Target, a homing endonuclease LAGLIDADG domain-containing protein from Bacteria candidate phyla: MMGNTVGSQRNLTKRQKGILIGTLFGDGCLEKNGKNVRLRIEHGLKQKNYLLWKYNELRNLVAGKPRLVVGAVDNRTGKSYKRWHFSTFSLPKLNAYWYKFYRHKQKKIPKDILELLKLPLSLAVWFMDDGYKRNDCNALRINTDSFNNDEQKIVQKCLMRNFGIKSKLHRKGEYWNIYIPNSEAKKFCKIIKPFIIAELKYKISLTP

Starting binder: MRYRLRLRPRDARRVYRRFRKRYGYHVRIELIRDGRGYTVLRVLRDPRDFRDFLRDLRRFYRFNRDRFRLRPLRR

Folding the sequences together gives this model.
């Protein structure tokens, strides 16, 4: 069993840091739990295998087995929404990420994104969380509508500087999403392909 | 009990993900499927910025039909 305050002696490997950073830009959430911070991962019922992949990659940091979380029951049908969930131990090694990614308990694009979002693995995890291929062409999108316009421009600069990927912002009502045009899509997919899990390979299946 | 959003299932899942991404677990929310193919998203805390966030979603998803109610989550 791990030592003293269970999380205090557990380090993240370079690969685990890469996955953490990728999912923090996407679906992963940090929660400050007293002195230290835990990572919480949640995916829909149909994404069990993707959640299990994250669980297995982070296993030495995880407090318990993945659990099926049941939402409120619809009284008329008896049905509820279910989601897969796991969390890490509360770990001192996650504290710095809390302060980088959260302000006033809200997730924000960190100021030091260029130092954080550098690994192709991180980009791949973010894309597996939020990315998709357009049905009608070989362009790609990353669902970034939880970030404001200034934050999205910062992300675009990071994509260019760290990965050499030009991108655009596509408007969706009052929100903007990152758009990777057809001309950049092959390069983008080449960067992340080694890290995309089998069930999500359809996201990068470009047609000739 | 602050807000209740009645949305199509795809929209409800998208809004749920946006809440989780932005607020993590500092806001209790629940998803409830009703019998008419809609999903009710209930938000069980009211952070100061929450009304602005919902106003933006309303413009985007056109979901003015539901009354805003906040209910406890089961977990």
């Amino acid at each position: 069993m791990m030592g003293n305050t269970v999380g205090s002696q557990r380090n993240l490997t370079k690969r685990q840091k890469g996955i953490l950073i990728g999912t923090l830009f996407g679906d992963g959430c940090l929660e400050k739990n007293g002195k230290n911070v835990r990572l919480r991962i949640e995916h829909g019922l149909k994404q069990k295998n993707y959640l299990l992949w994250k669980y297995n990659e982070l296993r030495n940091l995880v407090a318990g087995k993945p659990r099926l979380v049941v939402g409120a029951v619809d009284n008329r049908t008896g049905k509820s929404y279910k989601r897969w969930h796991f969390s890490t131990f509360s770990l001192p090694k996650l504290n710095a990420y809390w302060y980088k990614f959260y302000r006033h308990k809200q997730k924000k694009i960190p100021k030091d994104i260029l130092e954080l979002l550098k690994l192709p693995l991180s980009l791949a995890v973010w894309f597996m969380d939020d990315g998709y291929k357009r049905n009608d062409c070989n362009a790609l999108r990353i669902n970034t509508d939880s970030f404001n316009n200034d934050e999205q421009k910062i992300v675009q600069k990071c994509l260019m500087r760290n990965f050499g990927i030009k991108s655009k912002l596509h408007r969706k009502g009052e929100y903007w999403n990152i758009y990777i045009p057809n001309s950049e899509a092959k390069k983008f997919c080449k960067i992340i392909k080694p890290f995309i899990i089998a069930e999500l390979k359809y996201k990068i299946s470009l047609t000739p | 009990m602050r807000y209740r959003l009645r949305l199509r299932p795809r929209d409800a899942r998208r809004v749920y993900r946006r809440f989780r991404k932005r607020y993590g677990y500092h806001v209790r929310i629940e998803l409830i499927r009703d019998g008419r193919g809609y999903t009710v998203l209930r938000v069980l805390r009211d952070p100061r910025d929450f009304r602005d966030f919902l106003r933006d979603l309303r413009r985007f998803y056109r979901f003015n039909r539901d009354r805003f109610r906040l209910r406890p989550l089961r977990r």

None of these binders was made or assayed; all structures and binding effects are predictions.

## Variant 1

R14I+R20D+L57A altered both helices of the binder, which had no reliable placement on the target and thus no assignable contacts. The substitutions were predicted to weaken binding. The variant also lacked a defined position, leaving the loss unexplained. The starting binder remained the parent sequence, the best design so far.

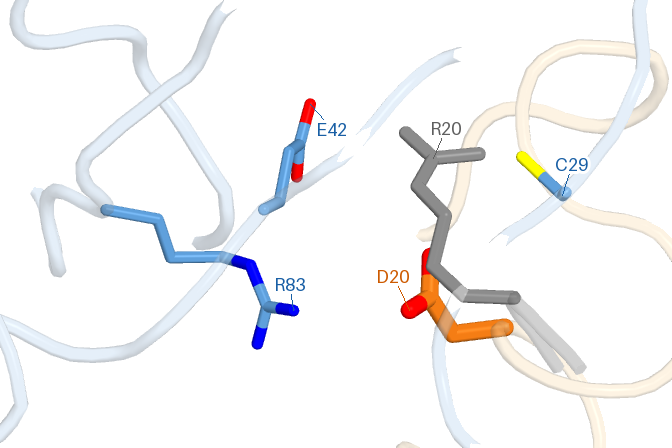
R20D near target Cys29, Glu42 and Arg83, with the old side chain gray, the new one orange and target residues blue. Each close-up shows one of several predicted models, with close polar atoms joined by dashes; the text follows the consensus of the predictions, so the two can differ.

## Variant 2

Y23Q+T39S+R74L changed residues in the first helix, third strand and terminal loop, none with a known partner. Relative to the parent sequence, the set seemed to disfavor complex formation in the model. No dependable interface emerged to show why, and it was dropped.

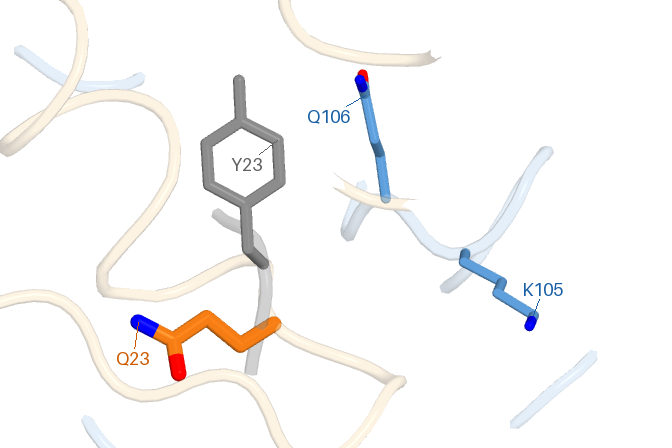
Y23Q near target Lys105 and Gln106.

## Variant 3

Y25F+R74N removed a hydroxyl and a charge from loop residues whose contacts were likewise unknown. Predicted affinity turned out about the same. Placement remained uncertain, and the parent sequence was retained.

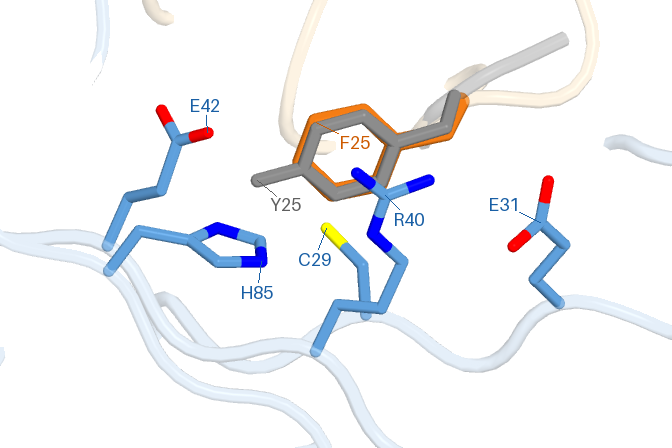
Y25F near target Cys29, Arg40, Glu42 and His85.

## Variant 4

Y16L+K21L+F60Y replaced helical residues that had no established contacts. The model indicated a weaker interaction with the target. This variant also failed to settle into a trustworthy position, so it was set aside without a structural explanation.

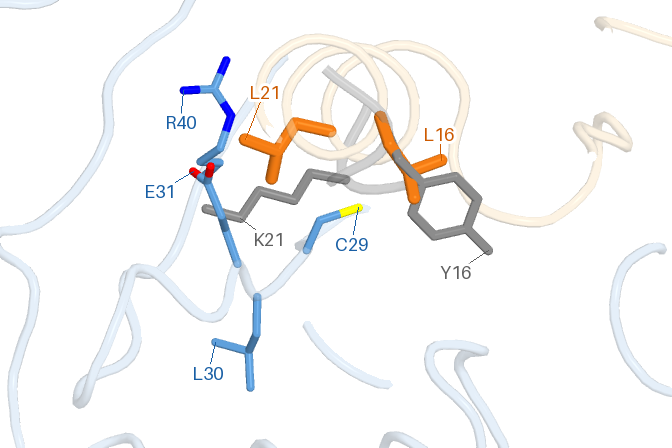
K21L and Y16L near target Cys29, Leu30, Glu31 and Arg40, with the old binder superimposed on the new pose.

## Variant 5

Y16R+R75Y exchanged a helical tyrosine and the terminal arginine, both without assigned partners. With these in place, predicted binding was weaker than for the parent sequence. No reliable contacts accounted for the difference, and neither substitution was kept.

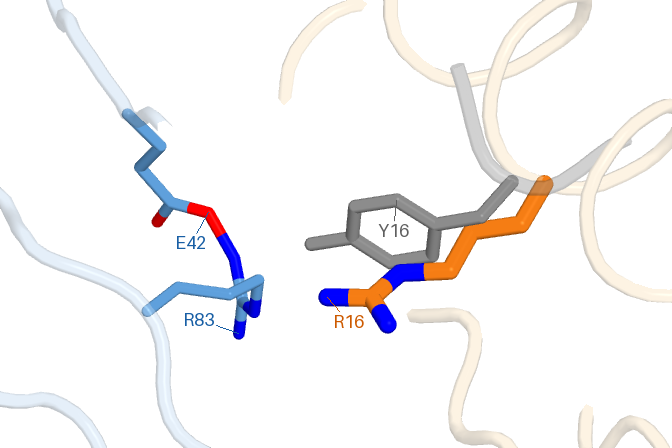
Y16R near target Glu42 and Arg83.

## Variant 6

Y25W+I32V+V43I enlarged an aromatic loop residue and adjusted two strand residues, again with no known contacts. In predicted binding, the variant was superior and became the parent sequence.

A well-defined complex appeared. Binder Trp25 lay against target Cys29, Arg40, Glu42 and His85, binder Val32 met target Asp74, and binder Ile43 had no persistent partner. The broad indole plausibly covered this patch better than tyrosine or phenylalanine could, although its contribution was not isolated.

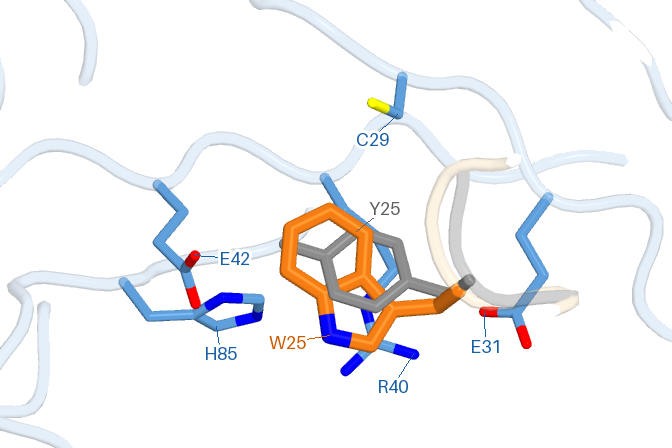
Y25W near target Cys29, Arg40, Glu42 and His85.

## Variant 7

W25H+L31I replaced that tryptophan and binder Leu31, which rested on target Tyr81. The pair was predicted to weaken binding greatly and was discarded. The binder lost its defined placement. Histidine, smaller and more polar, probably could not cover the tryptophan's patch, though the branching of isoleucine may also have mattered.

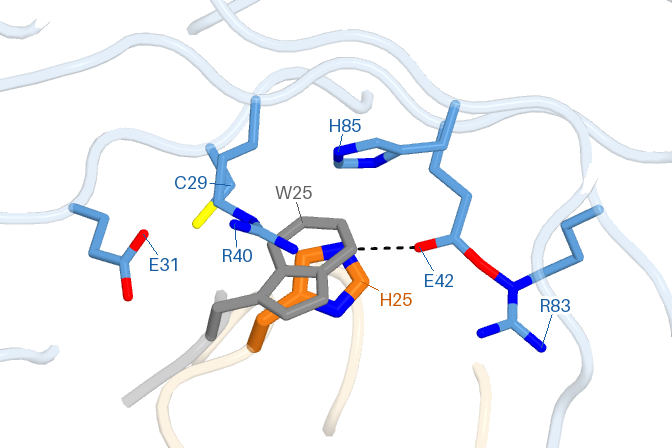
W25H near target Cys29, Arg40, Glu42 and His85.

## Variant 8

R18P+H26M+R59M replaced binder Arg18, which formed a salt bridge with target Asp145; His26, which contacted target Trp98 and Lys105; and Arg59, which grazed target Glu174. In the model, the set strongly disfavored complex formation and was rejected. No reliable interface remained. Proline lacks both the charge for the salt bridge and the amide hydrogen needed within a helix, making it a likely contributor.

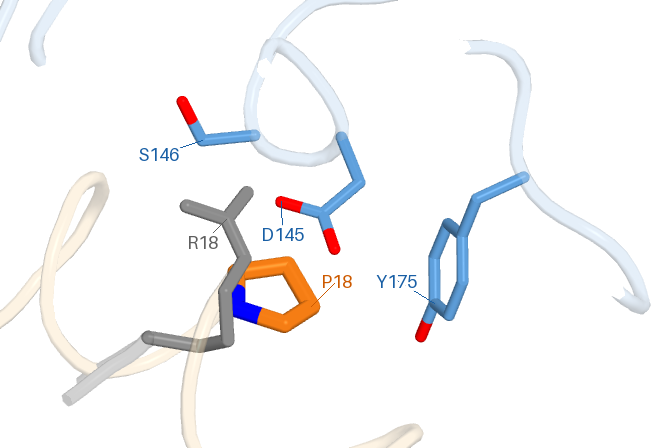
R18P near target Asp145, Ser146 and Tyr175.

## Variant 9

R22D+D49L changed binder Asp49, which had no lasting contact, and binder Arg22, which hydrogen-bonded to target Gln106, paired backbones with Lys107 and lay near Lys108. Predicted affinity turned out far lower, and the parent sequence stood. The binder's position became uncertain. Although an acid might have seemed suited to the neighboring lysine, aspartate perhaps lacked the reach and hydrogen-bond donors this site required.

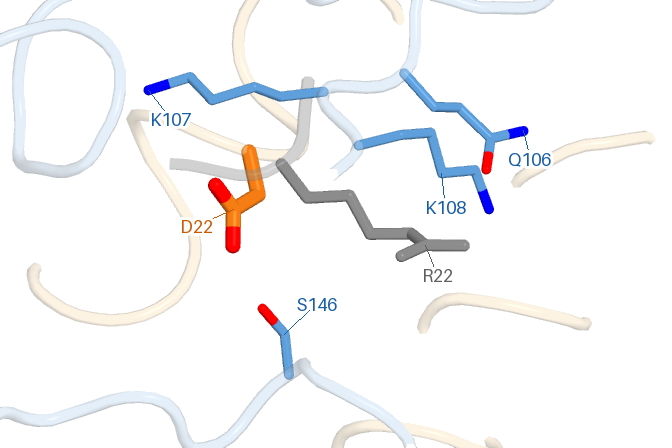
R22D near target Gln106, Lys107, Lys108 and Ser146, with the variant superimposed on the earlier design's pose.

## Variant 10

R33P+D34E replaced binder Arg33, which touched target Tyr81 and the similarly charged Lys79, and binder Asp34, whose backbone hydrogen-bonded to target Asp74. The model indicated a stronger interface, and both were carried forward.

Binder Pro33 fitted against target Lys79 and Ser80, while Glu34 only brushed target Asp74. Elsewhere, binder Arg22 and Asp56 gained hydrogen bonds to target Ser146 and Tyr175, respectively, and binder Arg59 formed a salt bridge with target Glu174. Relief of repulsion near Lys79 may have allowed better seating.

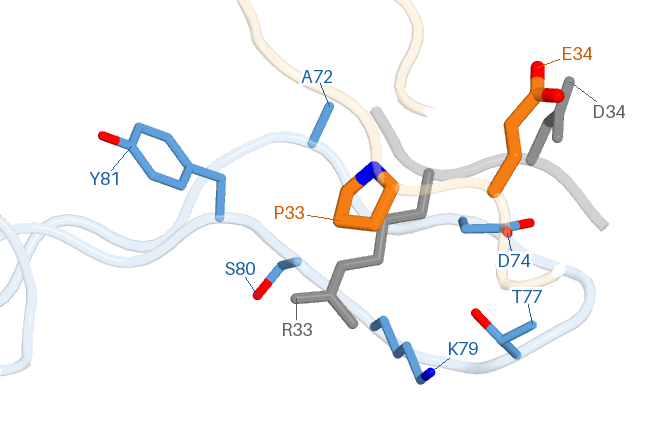
R33P and D34E near target Asp74, Lys79, Ser80 and Tyr81.

## Variant 11

R13E+D52P changed binder Arg13, which leaned on target Tyr81, and binder Asp52, which had no consistent partner. With these in place, predicted binding was stronger, and the variant became the parent sequence.

Binder Glu13 kept the Tyr81 contact and added a hydrogen bond, while binder Pro52 met target Gln106. Proline is well tolerated at the start of a helix, where this one sat. These gains apparently outweighed the loss of binder Asp56's bond to target Tyr175.

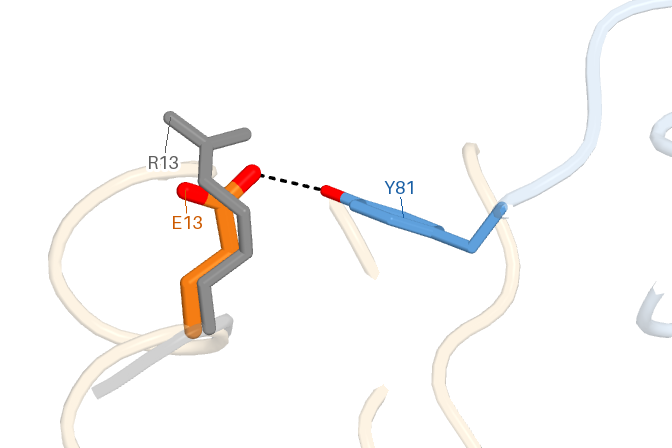
R13E near target Tyr81.

## Variant 12

R22E+H26I replaced binder Arg22, bonded to target Gln106, Lys107 and Ser146, and binder His26, lying against target Trp98 and Lys105. The variant was predicted to be far inferior in binding and was dropped. It had no dependable placement. Even a longer acid seemed unsuited to position 22, perhaps because backbone carbonyls there needed a donor, but His26 had also been lost.

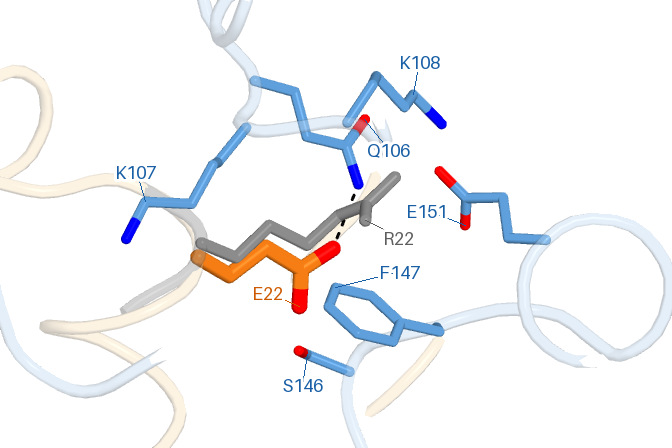
R22E near target Gln106, Lys107, Lys108 and Ser146.

## Variant 13

R14E+R20K changed two binder arginines. Arg14 hydrogen-bonded to target Asn143, formed a salt bridge with Asp145 and lay against Lys172; Arg20 paired with target Glu42. The substitutions were predicted to weaken binding and were not kept.

Binder Glu14 faced the like charge of target Asp145, and binder Lys20 only skimmed target Cys29 and Glu42. The lost salt bridges and new repulsion were the likely causes.

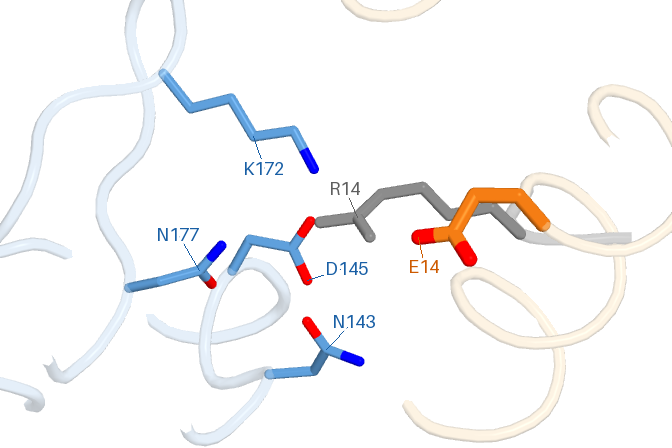
R14E near target Asn143, Asp145 and Lys172.

## Variant 14

E13D+R22K+F60L replaced binder Glu13, bonded to target Tyr81; Arg22, bonded to target Gln106, Lys107 and Ser146; and Phe60, in marginal contact with target Tyr175. Relative to the parent sequence, the set favored complex formation in the model, and it was adopted.

Binder Asp13 formed a salt bridge with target Arg83, Lys22 donated hydrogen bonds to the backbone of target Lys107 and Ser146, and Leu60 nestled against target Glu174 and Tyr175. Binder Arg14 switched from target Asp145 to Glu174 and moved away from the positive Lys172. Any of these changes could have contributed.

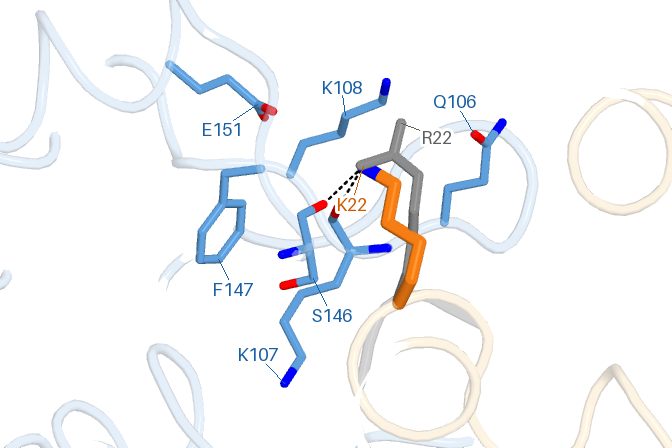
R22K near target Gln106, Lys107, Lys108 and Ser146.

## Variant 15

K22R+T39V+D49G changed binder Lys22, with its bonds to the target backbone; Thr39, hydrogen-bonded to target Tyr81; and Asp49, still without a partner. Predicted affinity turned out essentially unchanged, so the parent sequence stayed.

Binder Arg22 preserved the backbone pairing with target Lys107 and the contact with Ser146, Val39 touched target Tyr81 without a hydrogen bond, and Gly49 made no contact. Either long, basic residue thus appeared acceptable at position 22.

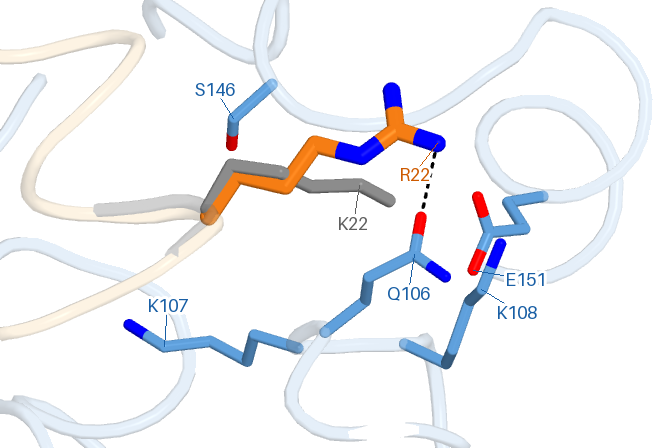
K22R near target Gln106, Lys107, Lys108 and Ser146.

## Variant 16

K22Q+G35S+P52H again replaced binder Lys22, along with Gly35, whose backbone bonded to target Asp74, and Pro52, which touched target Gln106. The model indicated a much weaker interface, and the set was rejected.

Binder Ser35 added a hydrogen bond to target Arg76, but His52 made no lasting contact, and Gln22 bonded only to target Gln106. Binder Arg14, Arg18 and Lys21 also lost polar contacts. Removing the charge at position 22 may have loosened the first helix, though the other substitutions could have shared responsibility.

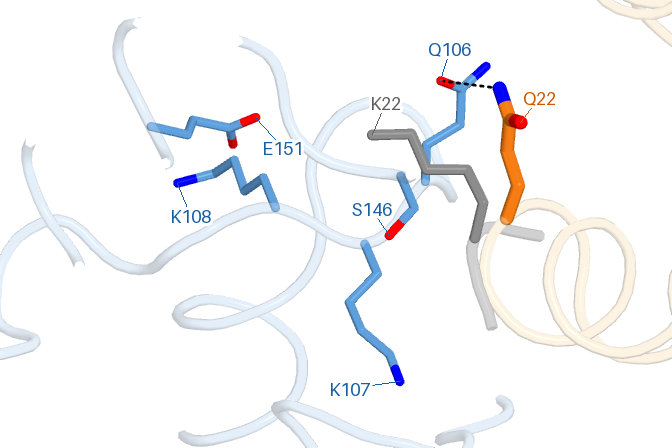
K22Q near target Gln106, Lys107, Lys108 and Ser146.

## Variant 17

Y16M+E34D replaced binder Tyr16, which hydrogen-bonded to target Glu42 and rested on Arg83, and binder Glu34, which brushed target Asp74. With these in place, predicted binding was far weaker, and neither was retained.

Binder Met16 scarcely reached target Arg83, Asp34 had no partner, and binder Arg14 and Arg17 lost salt bridges to target Glu174 and Asp27. Since aspartate had occupied position 34 in an earlier well-defined complex, losing the tyrosine's ring and hydroxyl was the likelier cause.

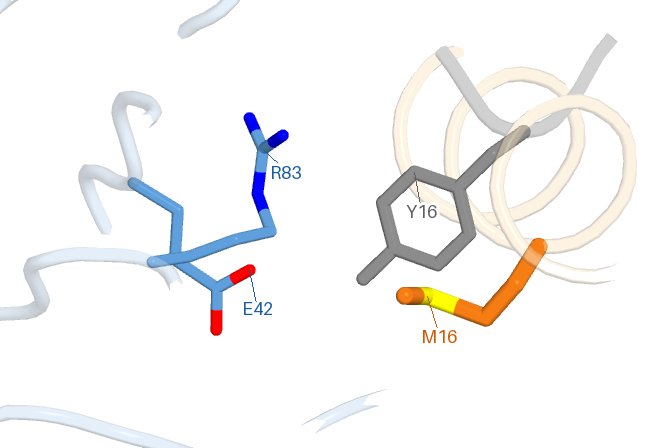
Y16M near target Glu42 and Arg83.

## Variant 18

G24R+R59L changed binder Gly24, lightly touching target Cys29, and binder Arg59, hydrogen-bonded to the backbone of target Glu174. In predicted binding, the variant was far inferior to the parent sequence and was discarded.

Binder Arg24 pressed against target Cys29 near the positive Arg40, while binder Trp25 lost its Cys29 contact. Binder Leu59 only grazed target Glu174, and binder Arg14 and Lys22 lost polar contacts. Crowding, repulsion and the missing hydrogen bond may all have contributed.

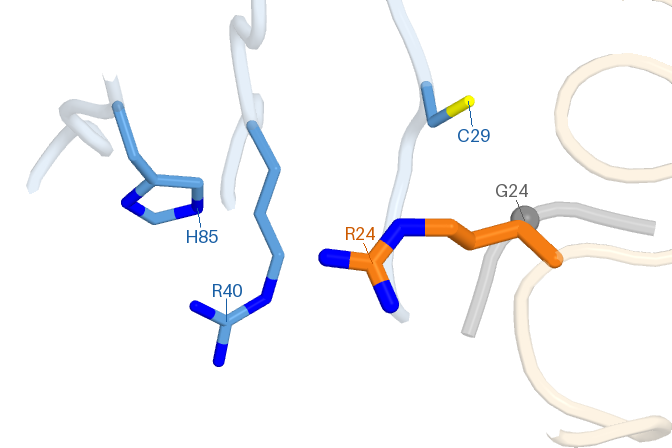
G24R near target Cys29, Arg40 and His85.

## The final design

Variant 14 was the best overall, with a confidently modelled interface and far better predicted binding than the starting binder. It carried R13D+R22K+Y25W+I32V+R33P+D34E+V43I+D52P+F60L.

Final sequence: MRYRLRLRPRDADRVYRRFRKKYGWHVRIELVPEGRGYTVLRILRDPRDFRPFLRDLRRLYRFNRDRFRLRPLRR

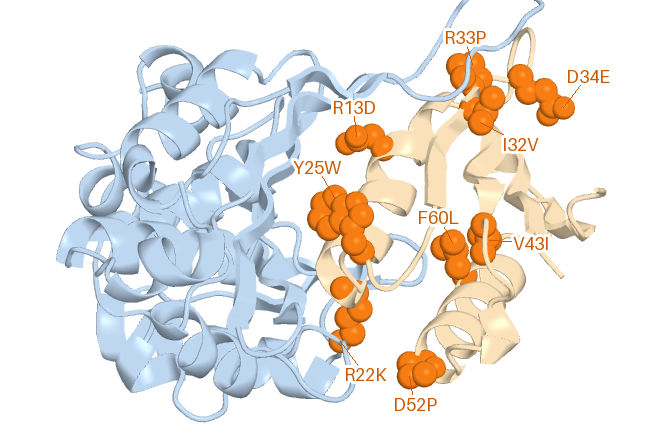
The final complex, with the target pale blue, the binder pale orange and side chains that differ from the start as orange spheres.

The predictions favored a largely basic first helix. Binder Arg14 paired with target Glu174, Arg17 with Asp27 and Asp130, Arg20 with Glu42, and Lys21 with Asp130, while binder Arg18 engaged target Asp145 and Tyr175. Position 22 suited lysine or arginine beside the backbone of target Lys107 and Ser146. Binder position 13, in contrast, suited an acid near target Arg83.

Favored designs also had binder Tyr16 at target Glu42 and Arg83, and Trp25 over target Cys29, Arg40 and His85. Compact binder prolines at 33 and 52 met target Lys79 and Gln106, respectively, while binder Arg59 and Leu60 held the region of target Glu174.

The predictions argued against acids at binder positions 14 and 22, glutamine at 22, proline at 18, a bulky cation at 24, and giving up Tyr16 or Trp25. Because substitutions were always made in groups, each of these preferences remained an inference.